# Side-chain swaps in a minibinder against dTDP-4-dehydrorhamnose 3,5-epimerase

The target was dTDP-4-dehydrorhamnose 3,5-epimerase.

Target sequence: MKVHPTRLPECLIVEPQVFGDARGFFCEQWNAQRYAEHGIAMTAVQANLSRSARGVLRGLHYQLPNPQGKLVSVLEGEAFDVAVDIRRGSPRFGQWVGVVLSAANQRQFWVPPGFAHGFAVTSESCLFHYFCSTPYDGPADKAIHWDDPQLAIDWPIARPSLSAKDERAPRLSEVEPQLLPDYTA

Starting binder sequence: MKREERRKILKPILEQAVKEGIPSGPVSLLREVLTQEGIKDRAARREIYGVFYDLLDYIKDNDLSEEEKQKAIEEAEEKILDIIDKFENQ

Here is the predicted structure of the unmutated complex.
Amino acid sequence: MKVHPTRLPECLIVEPQVFGDARGFFCEQWNAQRYAEHGIAMTAVQANLSRSARGVLRGLHYQLPNPQGKLVSVLEGEAFDVAVDIRRGSPRFGQWVGVVLSAANQRQFWVPPGFAHGFAVTSESCLFHYFCSTPYDGPADKAIHWDDPQLAIDWPIARPSLSAKDERAPRLSEVEPQLLPDYTA
Amino acid sequence: MKREERRKILKPILEQAVKEGIPSGPVSLLREVLTQEGIKDRAARREIYGVFYDLLDYIKDNDLSEEEKQKAIEEAEEKILDIIDKFENQ
């Protein structure tokens, strides 16, 4: 198992070891102790699975109170997966990183609490899976506009298919400070 | 000149996308090339992604000869280069 920092150093790319032969392959998708030893210390209390078509974009999402860490995988197809640092006082506030996740590359992306998360589907169909460190809390669920010009995320799609909530989400600068997580050095 | 240099960079990306029939690797290469070429305008980039995906849909939805595929690639190249020129001249 290899783990790489990104330009947002709390956000990590995980490359699980994949074992294969003529019959197929298997790989470890989660191991609490091994992942904690590589800097991904969470209690995985919920797992979510979705299927989305090409051009679907979901995000940018975060939860406050009860912020979520997410360990993201793509089980079929491919997505451009994005984290945005939204912690007040962070030296990287408003910066983002995007990672290509696919069945072909078997990568996972760790998005810790304090980051907003989104993805865009670049394959014909995407089977998208993630573990969460806290359960979904509907009243605490919040969004930042996917196309915020100050974030300037380079989404590799032309015409995203969005939910009404994501389409109407505020820009980061429009969010009241008390509705954003705090950075702790 | 600049336009012809850009055509040489774009052509293998579009050829790979058409040959493989999937956008995934090629769209990442396209994104990197646009950045390297200084094409930062988000509206321009979104239009270019539109041309890229329209090409793939066209190839997928039609039973084209190799010559017809090559012509479609060349038309997509011209559209992308026209978008770049349009936004650089504003």
């Amino acid at each position: 198992m290899k783990v790489h920092p990104t330009r947002l150093p709390e956000c990590l790319i995980v490359e699980p070891q994949v074992f294969g032969d003529a019959r197929g392959f298997f790989c470890e998708q989660w191991n609490a102790q091994r992942y904690a030893e590589h800097g991904i210390a969470m209690t995985a209390v919920q797992a979510n699975l979705s299927r989305s078509a090409r051009g679907v974009l979901r995000g940018l999402h975060y939860q406050l109170p009860n912020p979520q860490g997410k360990l993201v995988s793509v089980l079929e197809g491919e997505a451009f997966d994005v984290a945005v640092d939204i912690r007040r006082g962070s030296p990287r506030f408003g910066q983002w990183v995007g990672v290509v996740l696919s069945a072909a590359n078997q990568r996972q992306f760790w998005v810790p609490p304090g980051f907003a998360h989104g993805f865009a589907v670049t394959s014909e169909s995407c089977l998208f899976h993630y573990f969460c460190s806290t359960p979904y809390d509907g009243p605490a669920d919040k969004a930042i506009h996917w196309d915020d010009p100050q974030l300037a995320i380079d989404w590799p799609i032309a015409r995203p298919s969005l939910s009404a909530k994501d389409e109407r989400a505020p820009r980061l600068s429009e969010v009241e400070p008390q509705l954003l997580p705090d950075y702790t050095a | 000149m600049k336009r012809e240099e850009r055509r040489k960079i774009l052509k293998p990306i579009l050829e790979q996308a058409v040959k493989e029939g999937i956008p995934s690797g090629p769209v990442s290469l396209l994104r990197e090339v646009l950045t390297q070429e200084g094409i930062k305008d988000r509206a321009a980039r979104r239009e270019i992604y539109g041309v890229f995906y329209d090409l793939l849909d066209y190839i997928k939805d039609n039973d084209l000869s190799e010559e017809e595929k090559q012509k479609a690639i060349e038309e997509a190249e011209e559209k992308i280069l026209d978008i770049i020129d349009k936004f650089e001249n504003q």

All structures were modelled, so every effect on binding is a prediction rather than a measurement.

## Helices 2 and 3 along the target's 146–159 loop

The first design made the binder swaps Ser24→Asp, Val27→Ile and Tyr49→Arg. Ser24, in a loop, had hydrogen-bonded to target Glu78, and Val27 in helix 2 had grazed target Pro156. Tyr49 in helix 3 had lain against target Pro156, Ile157 and Ala158 and hydrogen-bonded to Asp154. The design was predicted to bind far worse, and the starting binder remained the parent sequence. No reliable pose emerged, but an acid beside Glu78 and the loss of the ring were both plausible causes.

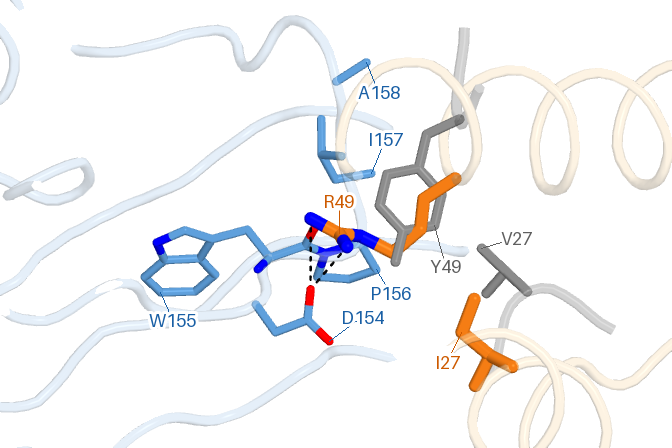
Tyr49→Arg and Val27→Ile near target Asp154 to Ala158, with old side chains gray, new ones orange and target residues blue. Only one of the repeated predictions is pictured each time, with dashes for its possible hydrogen bonds; the text goes by what most predictions agree on, which may be fewer bonds.

Tyr49→Asn was next paired with Gly50→Trp, replacing the same ring and a glycine that had lightly touched target Ala158 and Arg159. The predicted loss was large, and the binder could not be placed with confidence. Asparagine probably covered less of the loop, while tryptophan may have lacked room.

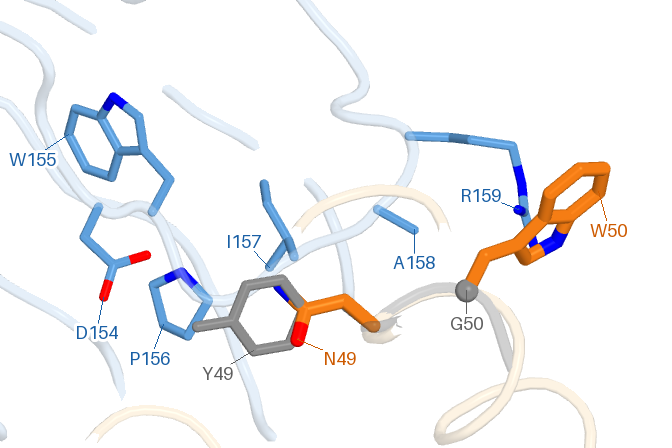
Tyr49→Asn and Gly50→Trp, laid onto the earlier design's pose, with target Asp154 to Arg159.

Another design combined Arg42→His, Arg45→Tyr, Tyr49→Ile and Asp57→Gly in helix 3. Flanking the tyrosine, Arg42, Arg45 and Asp57 had formed salt bridges with target Asp147, Asp154 and Arg54, respectively. The modelled interaction became much weaker, with no dependable pose. Removing complementary charges along the helix likely contributed, although no single swap could be blamed.

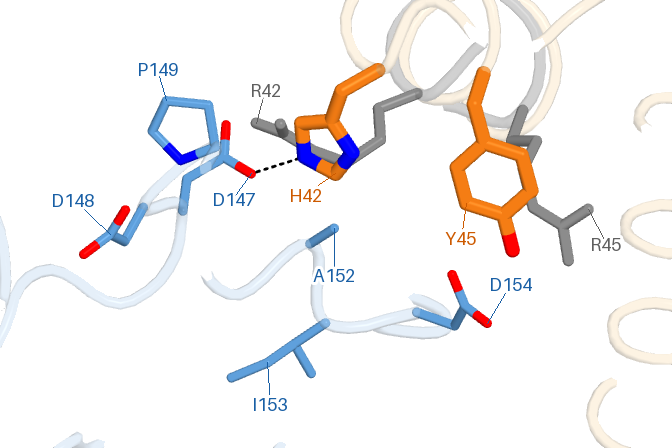
Arg42→His and Arg45→Tyr near target Asp147, Ala152 and Asp154.

Arg31→Asn, Arg42→Pro, Tyr49→Lys and Tyr53→Trp followed. Arg31 in helix 2 had touched target Phe80 and paired with Asp154, while Arg42 and Tyr49 had held the target loop. Tyr53 had rested on target Arg54 and hydrogen-bonded to the Pro156 backbone. This design was predicted to bind worse. Asn31 hardly reached Asp154, Pro42 made no lasting contact, and binder Asp57 lost its salt bridge. Trp53 lay against target Arg54 and Ile157 without the hydrogen bond. Lys49 may have compensated in part by pairing with target Asp154, bonding to the Trp155 backbone and touching Pro156.

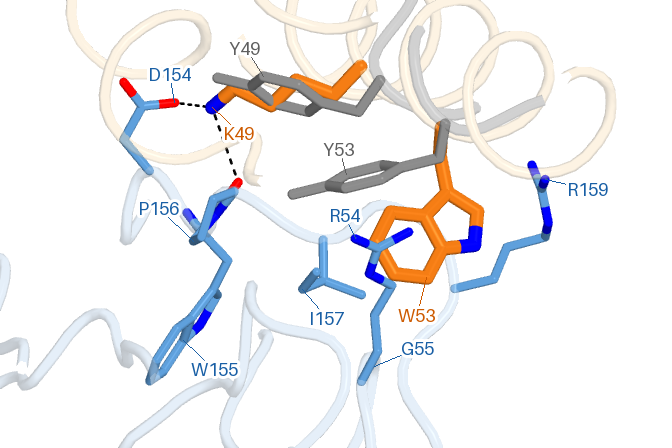
Tyr49→Lys and Tyr53→Trp near target Arg54, Asp154, Trp155, Pro156 and Ile157.

The swaps Arg31→Leu, Arg42→His, Gly50→Ser and Asp57→Asn altered the glycine near target Ala158 and the partners of target Asp154, Asp147 and Arg54. A large predicted loss resulted, and the binding geometry was uncertain. The largely neutral replacements presumably could not stand in for the salt bridges.

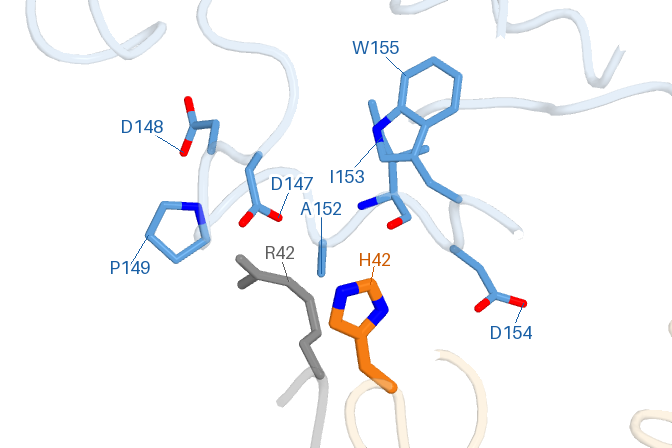
Arg42→His near target Asp147, Pro149 and Ala152.

## Helix 3 between target Arg54 and Asp147

Arg6→Tyr in helix 1 and Leu56→Phe in helix 3 replaced residues with no steady hold on the target. The design was predicted to bind better and became the parent sequence. Tyr6 still made no lasting contact, whereas Phe56 lay against target Arg54 and Glu124, suggesting that the larger ring reached surface that leucine had missed. Binder Ser24 also gained contact with target Thr122, and binder Ser28 hydrogen-bonded to target Glu78, although binder Lys60 came near the like charge of Arg54. Neither swap was tested alone.

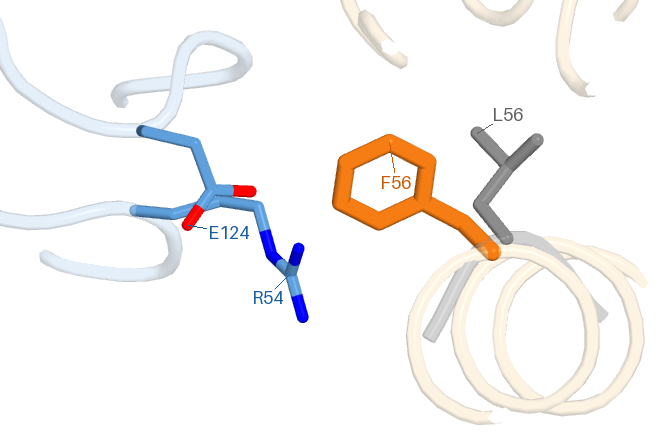
Leu56→Phe with target Arg54 and Glu124.

On this background came Arg42→Val, Arg45→Gln and Gly50→Asp. The arginines had paired with target Asp147 and Asp154, and the glycine had grazed target Ala158. The modelled interaction weakened greatly, leaving no trustworthy pose. Removing positive charge and adding an acid probably suited this aspartate-rich loop poorly.

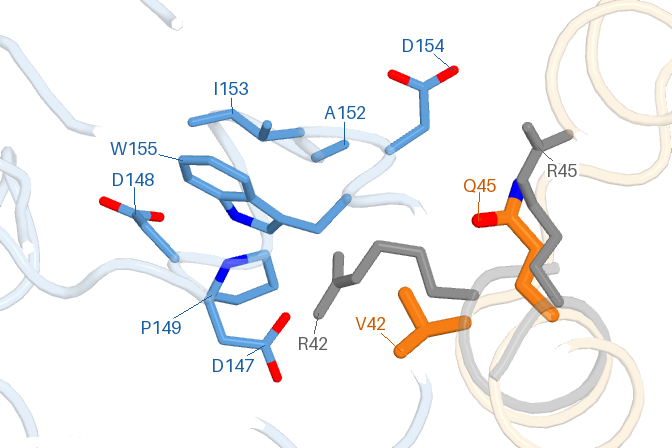
Arg42→Val and Arg45→Gln, laid onto the earlier design's pose, with target Asp147, Ala152 and Asp154.

The next design carried Thr35→Lys, Tyr49→Val, Phe56→Trp and Asp57→Tyr. Thr35 had hydrogen-bonded to target Asp154, Tyr49 had covered target Pro156 to Ala158, and Phe56 and Asp57 had both engaged target Arg54. It was predicted to bind much worse. Its contacts could not be assigned, but valine may have been too short to cover the loop, and tyrosine lacked the charge to pair with Arg54.

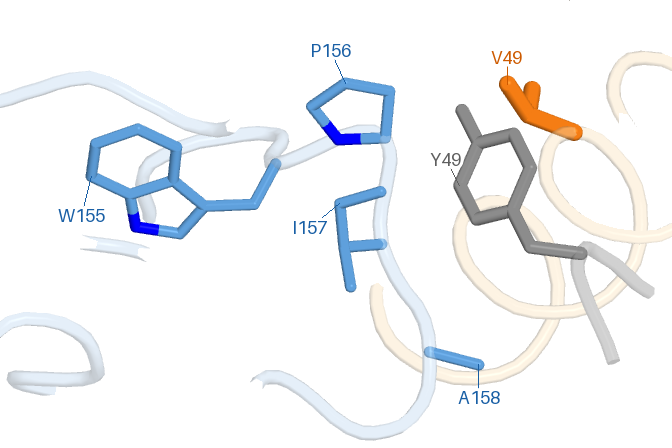
Tyr49→Val with target Trp155 to Ala158.

Glu20→Asn and Gly25→Asn, both in a binder loop, accompanied Tyr53→Glu. Glu20 had made no steady contact, Gly25 had brushed target Glu78, and Tyr53 had spanned target Arg54 and the Pro156 backbone. The result was a predicted gain, and all three swaps entered the parent sequence. Glu53 lay against target Ile157 and Ala158, hydrogen-bonded to the Ala158 backbone and formed a salt bridge with Arg159. Asn25 touched target Glu78 and bonded to the Thr122 backbone, while Asn20 remained unengaged. Binder Arg31 and Tyr49 gained hydrogen bonds to target Asp154, though binder Ser24 lost its packing. Glutamate plausibly suited the backbone and positive charge at this end of the target loop, but its share was not isolated.

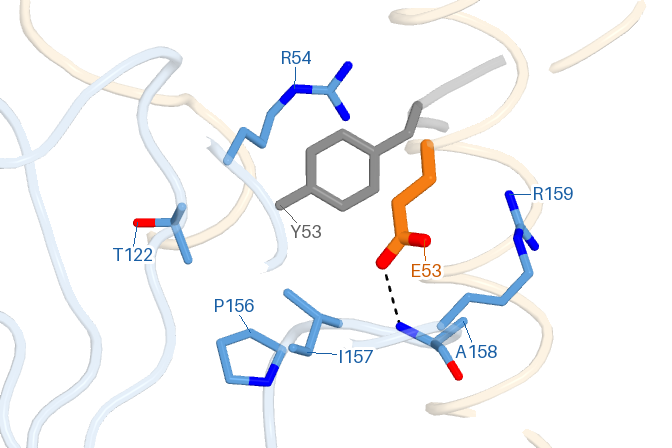
Tyr53→Glu with target Arg54 and Pro156 to Arg159.

Arg42→Tyr and Arg46→Gln replaced arginines that had both paired with target Asp147 while touching Ala152 and Ala158, respectively. Predicted binding fell sharply, and no pose was well supported. Leaving Asp147 without its positive partners was the likeliest explanation.

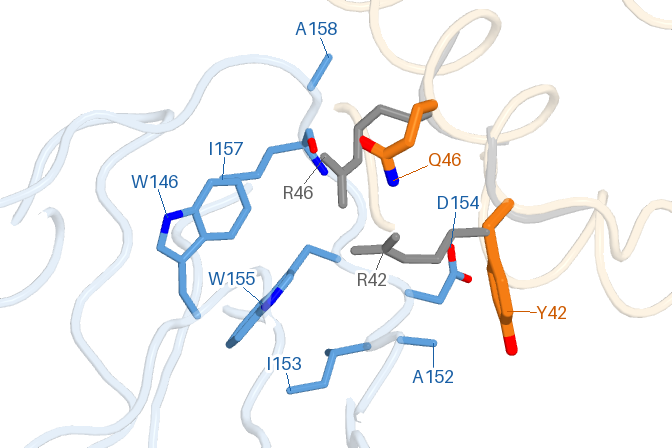
Arg42→Tyr and Arg46→Gln, laid onto the earlier design's pose, with target Trp146, Ala152 and Ala158.

## Around target Asp154 and Phe80

Pro12→Val, Arg31→Tyr and Asp85→Glu were made together. Only Arg31 had engaged the target, resting on Phe80 and holding both the side chain and backbone of Asp154. The modelled interaction became far weaker. Tyr31 scarcely met Asp154, binder Arg45 lost its packing there, and binder Tyr49 lost its hydrogen bond. Val12 and Glu85 made no steady contact. The arginine may have organized the contacts around Asp154, although effects of the other swaps on the fold could not be excluded.

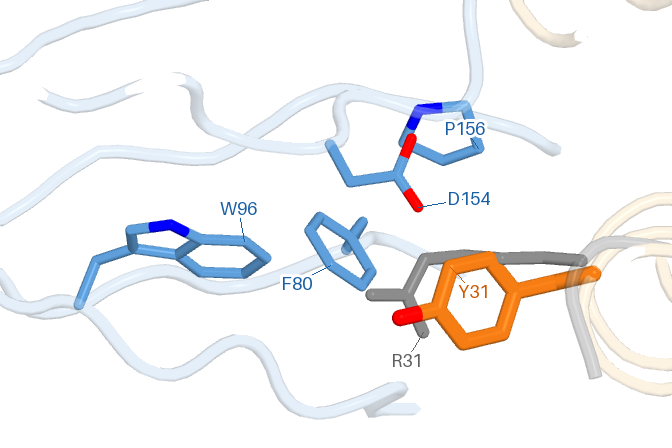
Arg31→Tyr with target Phe80, Trp96, Asp154 and Pro156.

A further design combined Arg45→Asp, Arg46→His, Tyr49→Gly and Lys60→Arg. Arg45 and Tyr49 had engaged target Asp154, Arg46 had paired with target Asp147, and Lys60 with target Glu124. The predicted loss was large, with no reliable placement of the binder. Asp45 probably repelled Asp154, while glycine removed the ring and may have loosened the helix.

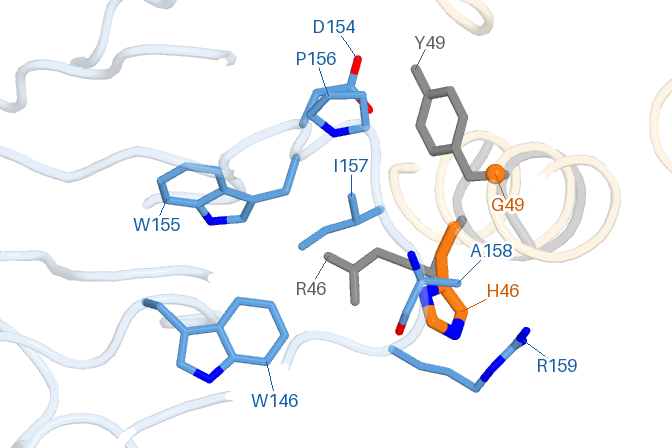
Arg46→His and Tyr49→Gly, laid onto the earlier design's pose, with target Trp146 and Asp154 to Arg159.

Arg31→Tyr then reappeared with Leu30→Phe and Glu37→Asn. Again, only the arginine had held the target, at Phe80 and Asp154. This design was predicted to bind worse. Tyr31 now settled against target Phe80, Asp154 and Pro156, while Phe30 and Asn37 stayed unengaged. Binder Tyr49 lost its bond to Asp154, and binder Phe56 came away from target Arg54. Both Tyr31 designs suggested that a ring was a poor substitute for the salt bridge.

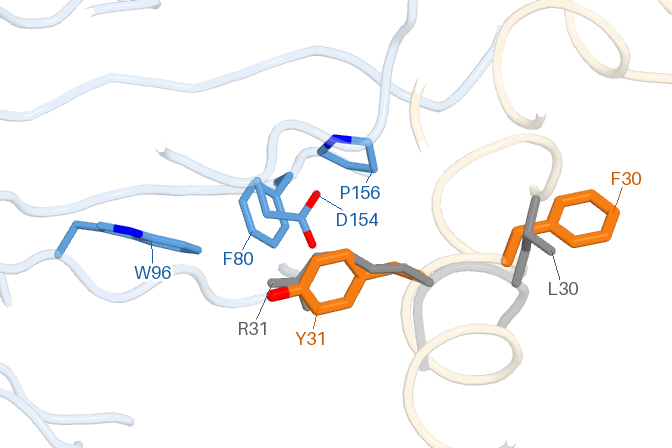
Arg31→Tyr and Leu30→Phe with target Phe80, Trp96, Asp154 and Pro156.

## The surface around target Glu78

Glu4→Lys, Asn25→Gly, Lys40→Glu and Tyr58→Lys made up the next design. Of the old residues, only Asn25 had steadily touched the target, at Glu78 and Thr122. The modelled interaction got stronger, and this became the parent sequence. The restored Gly25 merely brushed Glu78, and the other new residues made no lasting contact. Binder Arg46 gained a hydrogen bond to the target Ile157 backbone, but binder Arg31 and Tyr49 lost theirs to target Asp154, and binder Glu53 lost its salt bridge. The contacts did not explain the gain.

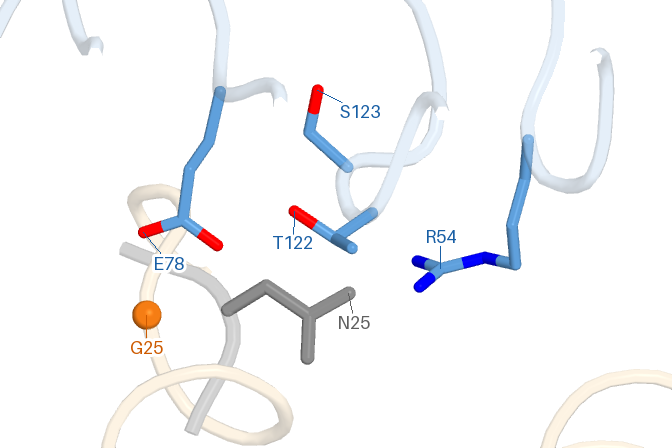
Asn25→Gly with target Arg54, Glu78, Thr122 and Ser123.

Ser28→Arg was paired with Asp54→Ser. Ser28 in helix 2 had hydrogen-bonded to target Glu78 and touched Val100, while binder Asp54 had paired with target Arg159. A predicted loss followed. Arg28 formed a salt bridge with Glu78 and still touched Val100, Ser54 hydrogen-bonded to Arg159, and some packing was added elsewhere. Losing the charge opposite Arg159 may have outweighed these additions, but the contacts gave no clear answer.

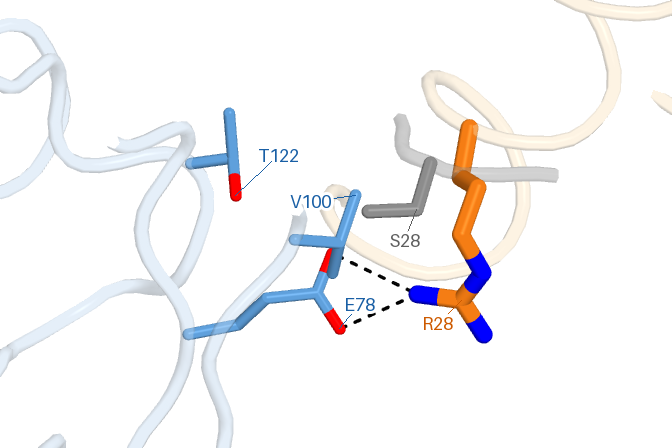
Ser28→Arg with target Glu78, Val100 and Thr122.

Val18→Leu, Ser28→Glu and Phe56→Tyr changed an unengaged valine, the serine bonded to target Glu78 and the ring resting on target Arg54. The design was predicted to bind far worse. Glu28 still touched target Val100 but lost the hydrogen bond, and binder Arg46 lost its bond to target Ile157. Leu18 stayed unengaged. Tyr56 kept its packing and bonded to target Glu124, and binder Tyr49 and Glu53 regained polar contacts. Repulsion between Glu28 and Glu78 was thus a plausible cause.

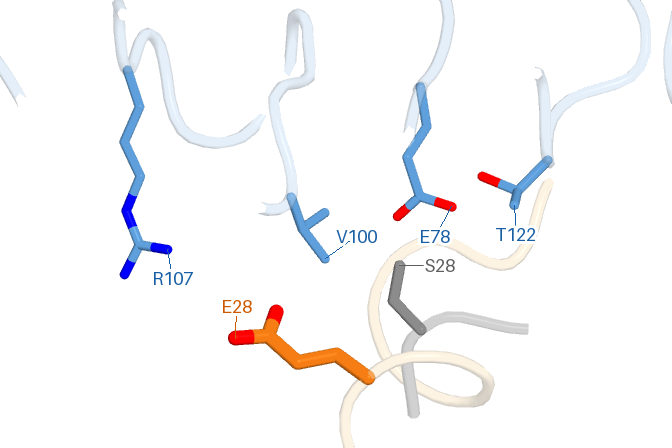
Ser28→Glu with target Glu78, Val100, Arg107 and Thr122.

## Around target Pro156 and Arg159

Val27→Ile was combined with Arg45→Gln, Arg46→Gln and Asp54→Asn. Val27 had nestled against target Thr122 and Pro156, and the others had paired with target Asp154, Asp147 and Arg159, respectively. The modelled interaction weakened greatly, and the pose was unresolved. Neutral amides can form hydrogen bonds, but apparently could not replace the charge pairs.

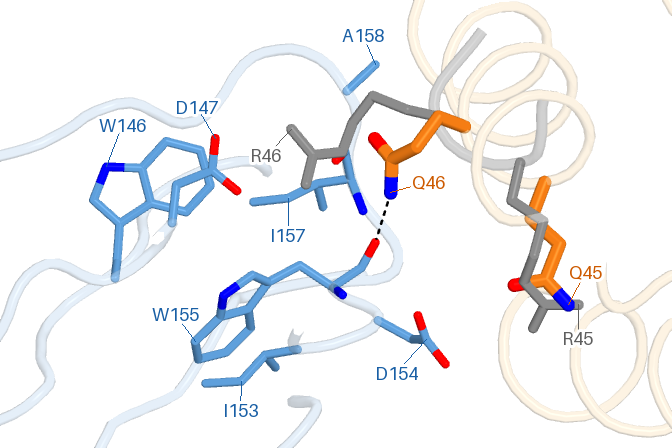
Arg46→Gln and Arg45→Gln near target Asp147, Asp154, Ile157 and Ala158.

Val27→Ile also came with Arg45→Met, Tyr49→Trp and Asp54→Val. Val27 and Tyr49 had both touched target Pro156, while Arg45 and Asp54 had paired with target Asp154 and Arg159. This gave a large predicted loss and no credible pose. The hydrophobic replacements could not form those salt bridges, and added bulk may have crowded Pro156.

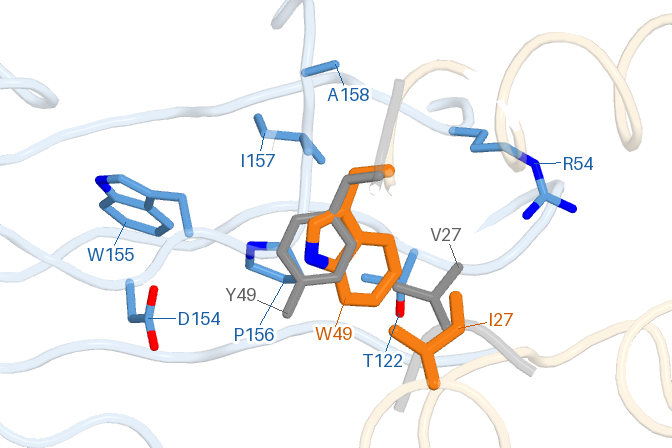
Tyr49→Trp and Val27→Ile near target Thr122 and Asp154 to Ala158.

## The interface as a whole

The best design carried Glu4→Lys, Arg6→Tyr, Glu20→Asn, Lys40→Glu, Tyr53→Glu, Leu56→Phe and Tyr58→Lys, with position 25 back at glycine. It was predicted to bind far better than the starting binder, and its interface was modelled with confidence.

Final binder sequence: MKRKEYRKILKPILEQAVKNGIPSGPVSLLREVLTQEGIEDRAARREIYGVFEDLFDKIKDNDLSEEEKQKAIEEAEEKILDIIDKFENQ

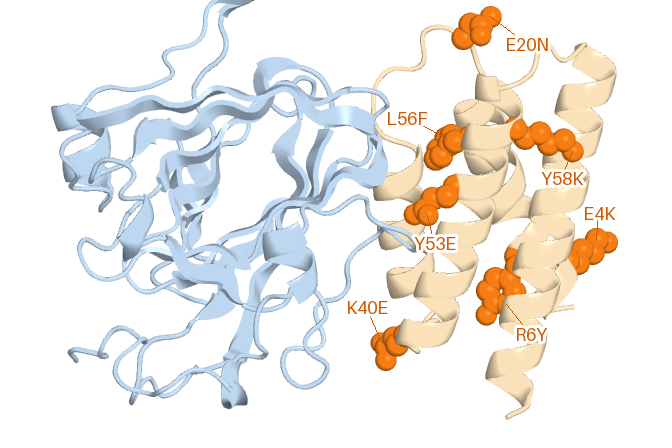
The final complex, with the target pale blue, the binder pale orange and side chains that differ from the start as orange spheres.

Because swaps always came in groups, the preferences at each position were inferred. The predictions favored a binder that matched the charges along the target's 146–159 loop. Binder Arg31 and Arg45 paired with target Asp154, Arg46 paired with target Asp147, and Arg42 rested on target Ala152. At the loop's other end, binder Asp54 and Asp57 paired with target Arg159, while Glu53 hydrogen-bonded to the adjacent target backbone. For packing, the predictions favored binder Val27 and Tyr49 against target Pro156 and Phe56 against target Arg54, with a small hydrogen-bonding Ser28 beside target Glu78.

The predictions disfavored removing the interface arginines, neutralizing binder Asp54 or Asp57, and placing acids next to target Glu78 or Asp154. Every design that replaced binder Val27, Tyr49 or Gly50 was also predicted to bind worse.